Interviewer: The target is tetratricopeptide repeat protein 32 from Neognathae, possibly a single domain of it: MQREAAAGGTTELLAAAHAQFAARQFAEAEELYSRFIAGSAGTDRDLATALNNRGQIKYLRVDFDAAMEDYTAAIQSQPAFEVPYYNRGLVLYRYGVWRLSLMGLQLGTG

The starting design is this nanobody: EVQLVESGGGVVQPGGSLRLSCVASRIIFGLYIMAWYRQTPGNQRDWLATIDSRGTTMYADSVKGRFTVSRDNAKNTVYLQMNSLRPEDTALYYCRDKVRDYWGQGTLVTVSS

Modelled complex:
């Protein structure tokens, strides 16, 4: 999922975040996305992209509540942006399986 | 259609404290990422602090250690506690819903002896 970088100070921050994400430097990428999200003067699309990608980092470390919040914020920021809808669906599916396991609904089905 | 209303501004002496409130109404699904800005005449709005839905905060260097942002999700309210106020903190203070891109009307803070 490649994202085009734009010129400028906050744009440079976003481009650096994307580069770290692509390089699988997730801690660094998350910090850079967080700085962009907090202080950015960027567009709604850039904000939605940063939120979605930070959500993916949180998903990878199995922090589903935090990932869900970032995906939902991305959707609210840019409702026509389809990627976080898909990603949120993955989290909800994982939650569904976890809840069923917690409730014991898989008893004896081996 | 989110409506943000700031309050708590006023006149205070240097070294004093104020607590600003930002109450959101007509909210669907609660508040996500909320931020505080300030503006002096003839200048762009300066970012001060941001708080996300989990309570994680970030601050501009100019206010770090003096200002604290917090939230009360049950009341859909965000606060800015301002301590050790200085004359250069005199400004119109705005809260912003960063995700939905709504701004409040602003509340004036004047720091003068």
């Amino acid at each position: 999922m490649q994202r085009e970088a734009a010129a400028g100070g906050t744009t440079e921050l976003l481009a650096a975040a994307h580069a770290q994400f692509a390089a699988r430097q997730f801690a660094e990428a998350e910090e850079l996305y967080s700085r962009f999200i907090a202080g950015s003067a960027g567009t709604d699309r850039d904000l939605a992209t940063a939120l979605n990608n930070r959500g993916q980092i949180k998903y990878l470390r199995v922090d589903f509540d935090a990932a869900m919040e970032d995906y939902t914020a991305a959707i609210q920021s840019q409702p026509a942006f389809e990627v976080p809808y898909y990603n949120r669906g993955l989290v909800l599916y994982r939650y569904g399986v976890w809840r069923l396991s917690l409730m014991g609904l898989q008893l004896g089905t081996g | 259609e989110v409506q943000l209303v700031e309050s708590g501004g006023g006149v205070v002496q240097p070294g004093g404290s104020l607590r600003l409130s930002c109450v959101a109404s007509r909210i669907i699904f609660g508040l996500y990422i909320m931020a505080w800005y300030r503006q002096t005449p003839g200048n762009q709005r300066d970012w001060l602090a941001t708080i996300d839905s989990r309570g994680t905060t970030m601050y501009a260097d100019s206010v770090k250690g003096r200002f604290t942002v917090s939230r009360d999700n049950a009341k859909n309210t965000v606060y800015l506690q301002m301590n050790s106020l200085r004359p250069e903190d005199t400004a119109l203070y705005y809260c912003r819903d960063k995700v939905r891109d709504y701004w409040g009307q602003g509340t004036l803070v004047t720091v003068s002896s």

How does it sit on the target?

Designer: All structures and binding effects here are predicted by computation, not measured. Numbering runs sequentially along each chain, without an antibody scheme.

The nanobody covers two mostly helical stretches. Its framework Trp47, CDR2 Thr50 and Met58, and CDR3 Lys98 gather around target Ala38. Its CDR1 Tyr32, CDR2 Ser53 and Arg54, and CDR3 Val99 follow the target from Ala66 to Ser77. Binder Ile33 touches target Leu51, and binder Asp101 lies near the similarly charged target Asp44.

Interviewer: What happens on mutating the binder's lysine 98 to leucine?

Designer: Predicted affinity decreases. Lys98 hydrogen bonds to the target backbone at Ile37, Ala38 and Ser40, where a helix gives way to a loop. Helix ends like this expose carbonyl oxygens that suit a positive amine. Leucine's side chain cannot bond to them, and the candidate has no reliable placement.

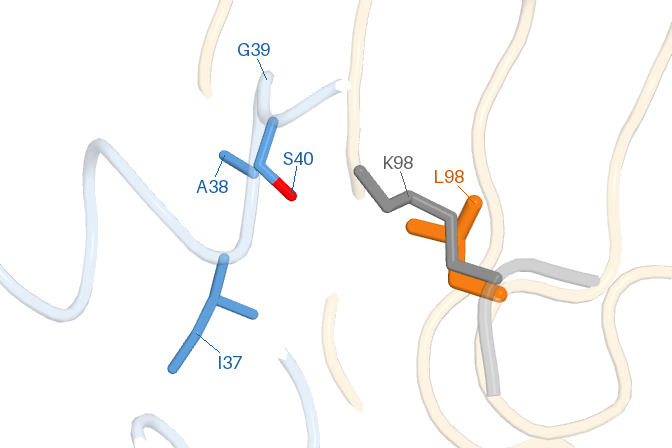
Lysine 98 to leucine on the earlier pose, with the old side chain gray, the new one orange, and target Ile37, Ala38, Gly39 and Ser40 blue. Here and below, any dashes link polar atoms that lie close in one sampled model; the text counts only contacts that most of the models share.

Interviewer: And methionine 58 to glutamine?

Designer: This mutation decreases predicted affinity. Met58 rests against target Ser34, Arg35 and Ala38, whereas with glutamine the binding position is uncertain. The two have similar reach, so this patch probably prefers a nonpolar side chain to an amide.

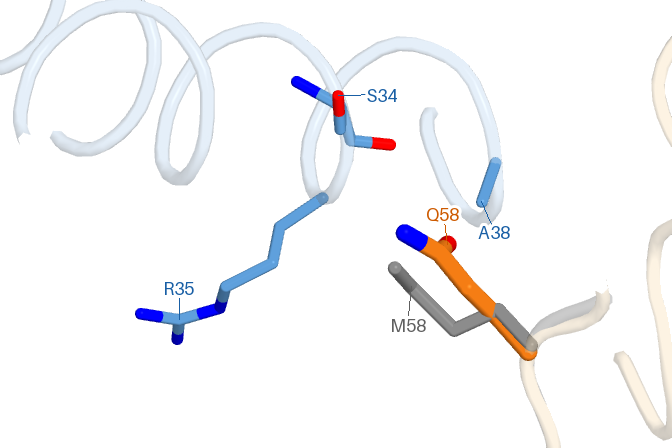
Methionine 58 to glutamine, overlaid on the earlier pose beside target Ser34, Arg35 and Ala38.

Interviewer: What about serine 53 to aspartate?

Designer: Predicted affinity decreases here too. Ser53 hydrogen bonds to target Glu69. Aspartate would replace a hydrogen bond donor with a negative charge facing another, which may explain why no convincing complex emerges.

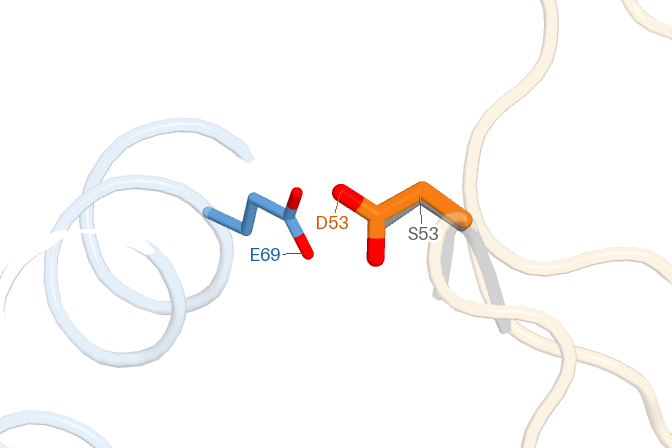
Serine 53 to aspartate, overlaid on the earlier pose beside target Glu69.

Interviewer: How does the binder's arginine 54 to tyrosine fare?

Designer: It brings a decrease in predicted affinity. The arginine lies along target Ala66 and Glu69, in an acidic neighborhood. A rigid, neutral ring plausibly suits that surface less well, though the candidate's own contacts are uncertain.

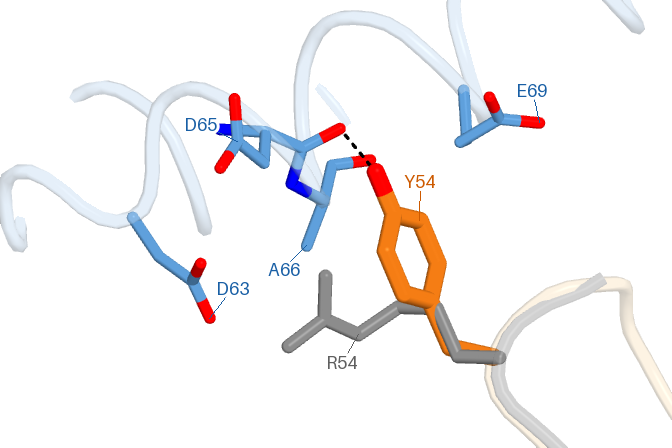
Arginine 54 to tyrosine, with target Asp63, Asp65, Ala66 and Glu69.

Interviewer: What does lysine 98 to asparagine do?

Designer: Predicted affinity decreases, and the nanobody has no dependable orientation. Asparagine can donate hydrogen bonds, but it is short and uncharged. Together with leucine, it suggests that the target backbone around Ala38 calls for lysine's reach, its charge, or both.

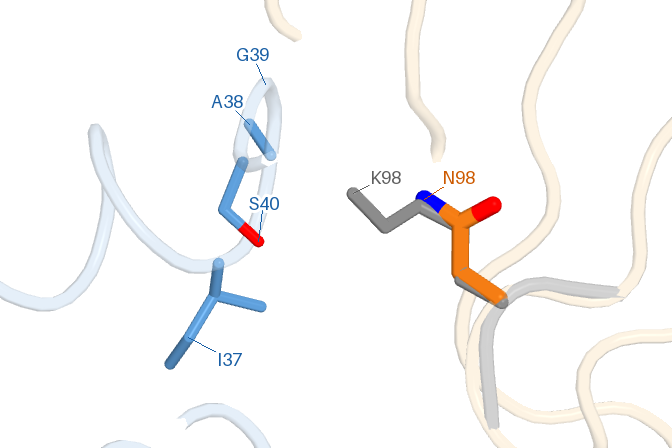
Lysine 98 to asparagine on the earlier pose, with target Ile37, Ala38, Gly39 and Ser40.

Interviewer: And serine 53 to threonine?

Designer: The candidate's predicted affinity decreases. Threonine retains the hydroxyl that could bond to target Glu69, yet no clear binding arrangement results. Its extra methyl may crowd the site or turn that hydroxyl away.

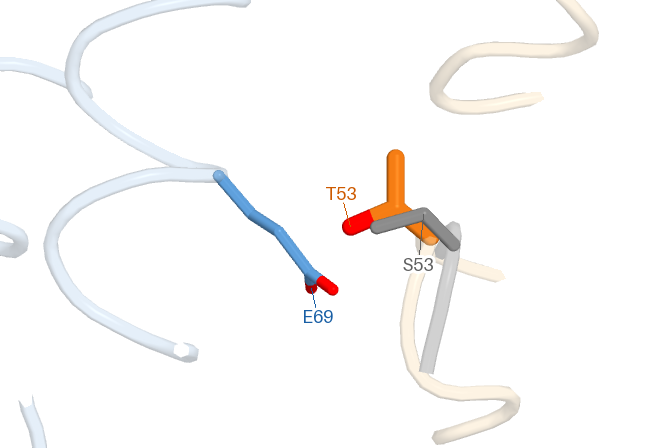
Serine 53 to threonine, placed on the earlier pose with target Glu69.

Interviewer: What comes of the binder's arginine 54 to serine?

Designer: Predicted affinity is about unchanged. Serine gives up the contacts with target Ala66 and Glu69, and the nanobody shifts. Binder Ile33 now meets target Ile37, binder Asp52 forms a salt bridge with the target's own Arg54, and binder Asp101 is no longer close to target Asp44. These changes may offset the loss. The starting sequence remains the working design.

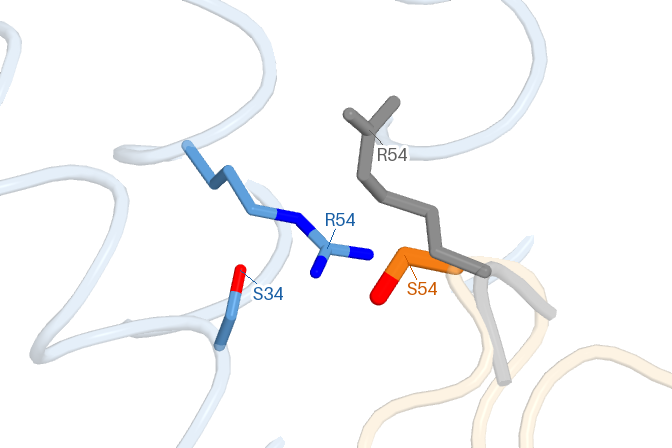
Binder arginine 54 to serine, with the old binder laid onto the new pose beside target Ser34 and Arg54.

Interviewer: How about valine 99 to threonine?

Designer: That decreases predicted affinity. Val99 nestles against target Ala73, Gln76 and Ser77, while the threonine candidate cannot be placed with confidence. Their shapes are nearly alike, so the likely cost is putting a hydroxyl where a methyl fits.

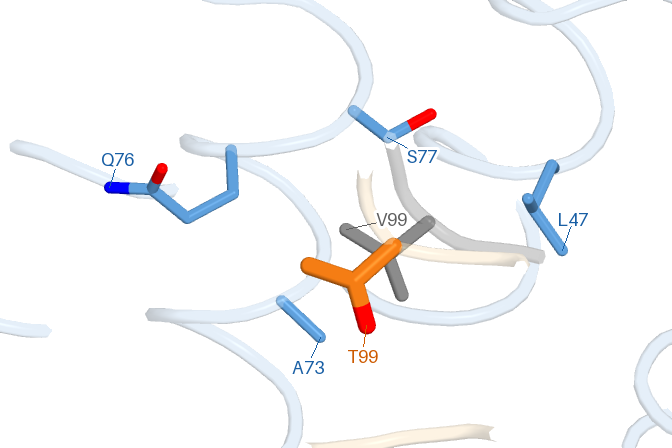
Valine 99 to threonine on the earlier pose, with target Leu47, Ala73, Gln76 and Ser77.

Interviewer: And isoleucine 33 to phenylalanine?

Designer: Predicted affinity decreases. Ile33 makes a hydrophobic contact with target Leu51. Phenylalanine is also hydrophobic but yields no trustworthy fit, perhaps because its ring is too bulky for the space.

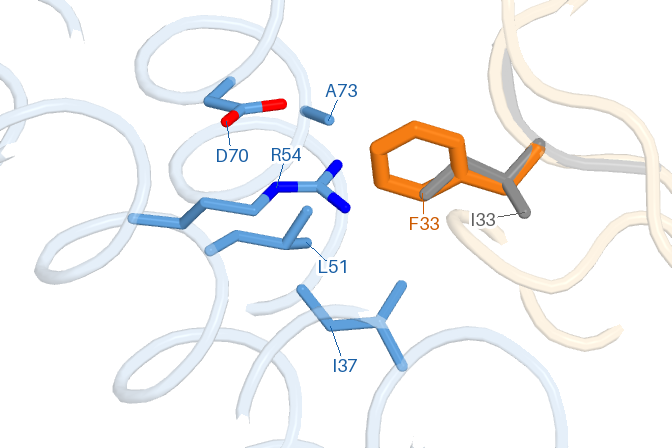
Isoleucine 33 to phenylalanine on the earlier pose, with target Ile37, Leu51, Arg54, Asp70 and Ala73.

Interviewer: What follows from serine 53 to histidine?

Designer: Again, predicted affinity decreases. Histidine could in principle take over the hydrogen bond to target Glu69, but the complex is poorly defined. Its ring may need more room than this position offers.

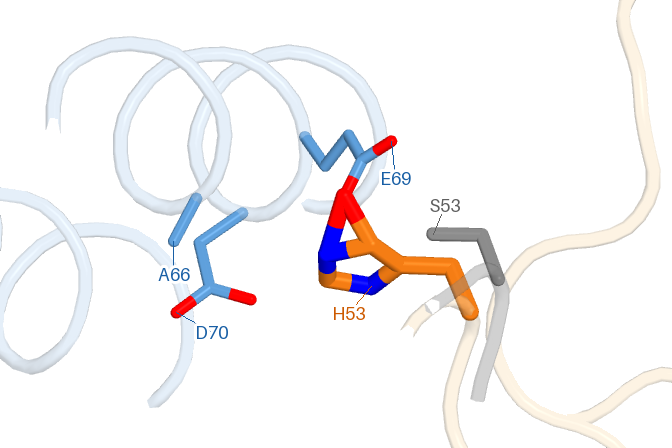
Serine 53 to histidine, with target Ala66, Glu69 and Asp70.

Interviewer: What about valine 99 to proline?

Designer: Predicted affinity increases, and this candidate becomes the working design. Proline keeps valine's contacts with target Ala73, Gln76 and Ser77. In addition, binder Tyr32 reaches target Glu69, and binder Arg100 settles against target Gln76. Proline is nonpolar and restricts the backbone, so it may hold CDR3 in a shape that suits this helix.

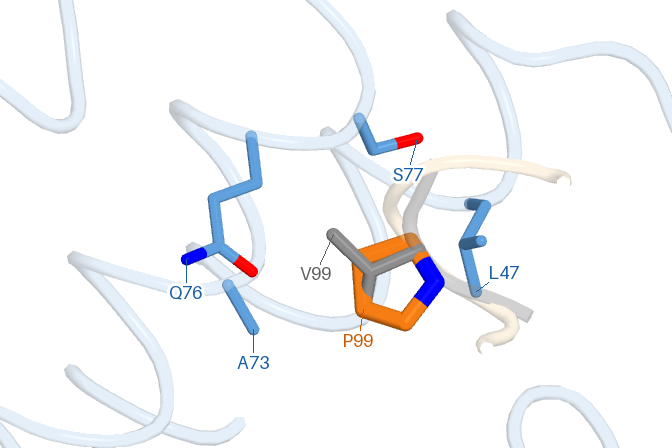
Valine 99 to proline, with target Leu47, Ala73, Gln76 and Ser77.

Interviewer: And glycine 30 to histidine, in CDR1?

Designer: Predicted affinity stays about level. Glycine only grazes target Gln76, and histidine does likewise, apparently adding little at the interface's edge. The working design keeps Gly30.

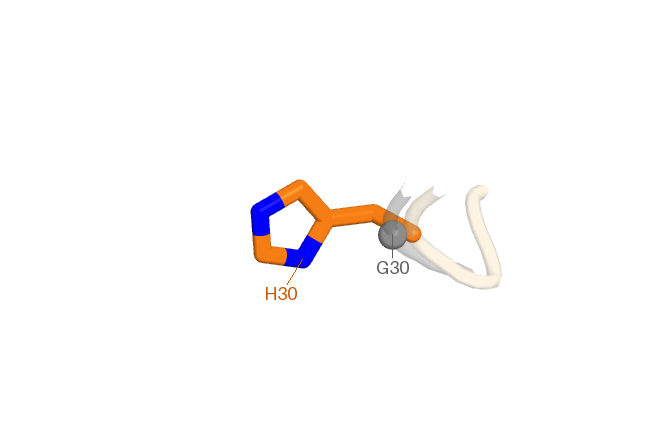
Glycine 30 to histidine, with no target residue near enough to be drawn.

Interviewer: How does the binder's arginine 54 to valine fare?

Designer: Predicted affinity decreases sharply. In the working design, this arginine both leans on target Ala66 and Glu69 and forms a salt bridge with the latter. Valine lacks the reach and charge for that, and its candidate has no reliable placement. Serine's earlier tolerance may depend on the accompanying shift, in a design that lacks this salt bridge anyway.

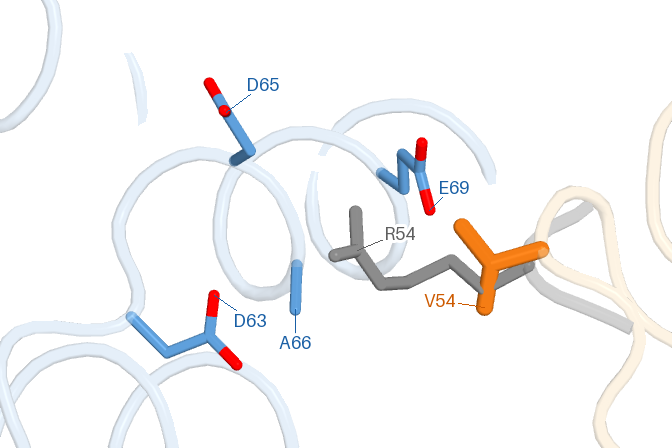
Arginine 54 to valine on the earlier pose, with target Asp63, Asp65, Ala66 and Glu69.

Interviewer: What does glycine 30 to arginine do?

Designer: It decreases predicted affinity. Where glycine brushes target Gln76, Arg30 makes a salt bridge with target Glu69, but binder Arg54 loses its own bridge to that residue. The arginines seem to compete for one partner, and the exchange appears unfavorable.

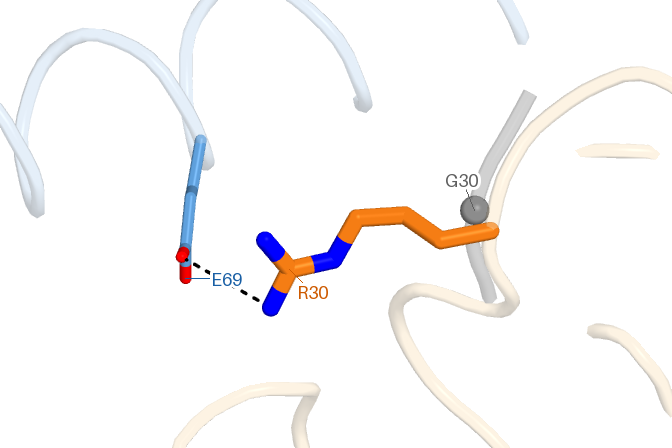
Glycine 30 to arginine, with target Glu69.

Interviewer: And threonine 50 to tryptophan?

Designer: There is a large decrease in predicted affinity. Thr50 sits against target Ala38 and hydrogen bonds to its backbone. Tryptophan removes the hydroxyl and probably cannot fit into such close quarters, and no credible binding arrangement remains.

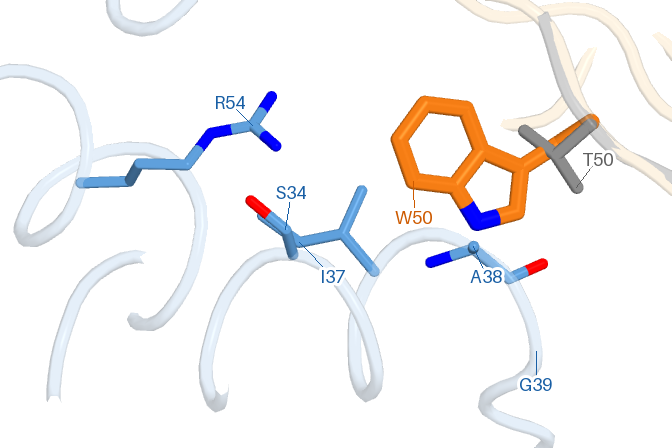
Threonine 50 to tryptophan on the earlier pose, with target Ser34, Ile37, Ala38, Gly39 and Arg54.

Interviewer: What happens with serine 53 to asparagine?

Designer: Predicted affinity decreases steeply. The pose is too uncertain to show whether anything replaces serine's bond to target Glu69. With aspartate, threonine and histidine also disfavored, the position seems to need a very small hydrogen bond donor.

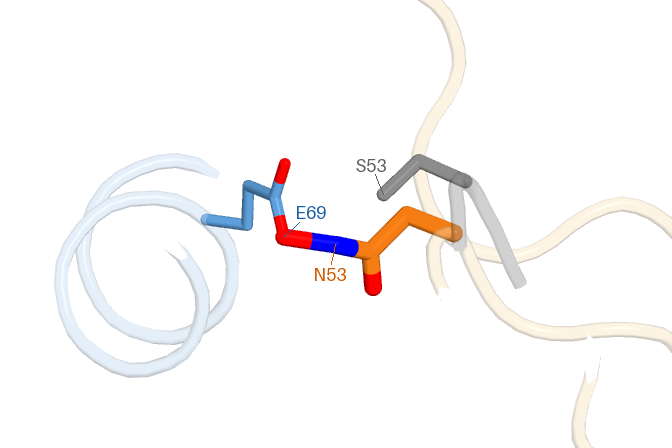
Serine 53 to asparagine, with target Glu69.

Interviewer: How about aspartate 101 to asparagine, in CDR3?

Designer: Predicted affinity increases, so Asn101 joins Pro99 in the working design. Neither residue at 101 has a consistent target contact here, so contacts do not explain the gain. Removing a negative charge might ease longer-range repulsion, given the starting design's proximity to target Asp44.

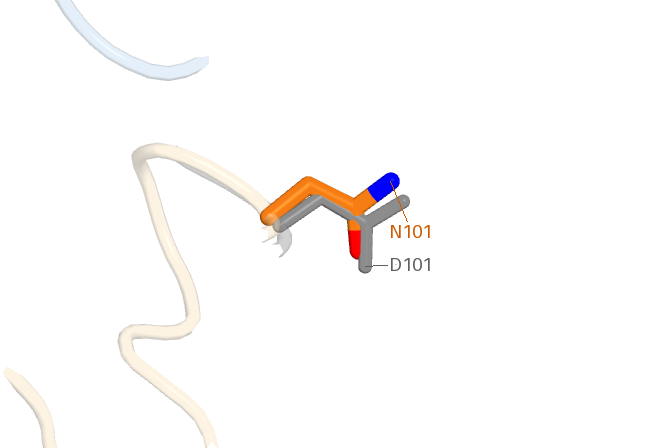
Aspartate 101 to asparagine, with no target residue near enough to be drawn.

Interviewer: And tyrosine 32 to leucine?

Designer: This increases predicted affinity, and the working design takes Leu32. Tyrosine touches target Glu69, Thr72, Ala73 and Gln76, while leucine keeps only Thr72 and Ala73. Binder Ile33 also loses its contact with target Leu51. Those losses do not account for an improvement, though a smaller nonpolar side chain may sit more comfortably against the helix.

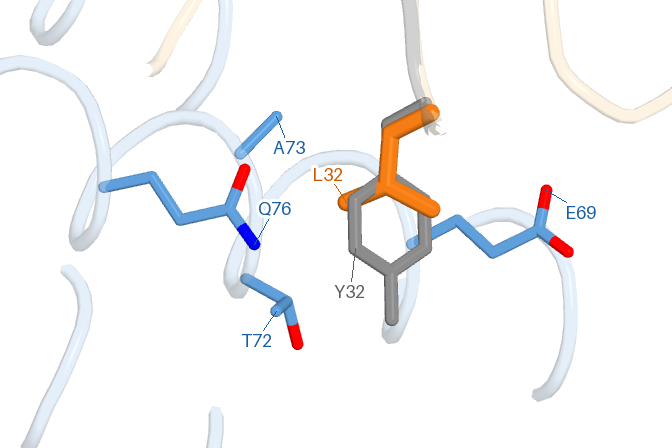
Tyrosine 32 to leucine, with target Glu69, Thr72, Ala73 and Gln76.

Interviewer: Which design is best overall?

Designer: The one combining valine 99 to proline, aspartate 101 to asparagine and tyrosine 32 to leucine. Its predicted affinity is far above the starting design's, although confidence in the modelled interface is moderate.

Its sequence is: EVQLVESGGGVVQPGGSLRLSCVASRIIFGLLIMAWYRQTPGNQRDWLATIDSRGTTMYADSVKGRFTVSRDNAKNTVYLQMNSLRPEDTALYYCRDKPRNYWGQGTLVTVSS

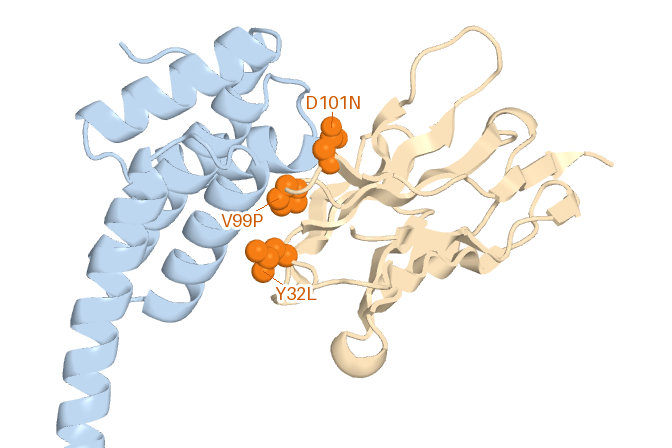
The whole final complex, with the target pale blue, the binder pale orange, and binder Leu32, Pro99 and Asn101 side chains as orange spheres.

Interviewer: What does this target want from a binder?

Designer: The predictions favor hydrogen bonds to the target backbone around Ile37 and Ala38, supplied by the binder's long, positive Lys98 and compact Thr50, with nonpolar Met58 alongside. Binder Trp47 also bonds there, though no candidate tests it. At target Glu69, they favor the binder's small Ser53 for a hydrogen bond and its Arg54 for a salt bridge.

From target Thr72 to Ser77, they favor modest nonpolar side chains: binder Leu32 and Pro99, whose backbone hydrogen bonds with that of target Ser77 in the final model. Binder Arg100 adds contact with target Gln76, and neutral asparagine is preferred to aspartate at binder position 101.

On the binder, the predictions argue against bulky rings at 33 and 50, polar replacements at 58 and 99, anything larger than serine at 53, tyrosine or valine at 54, shorter neutral residues at 98, and an arginine at 30 that competes for target Glu69.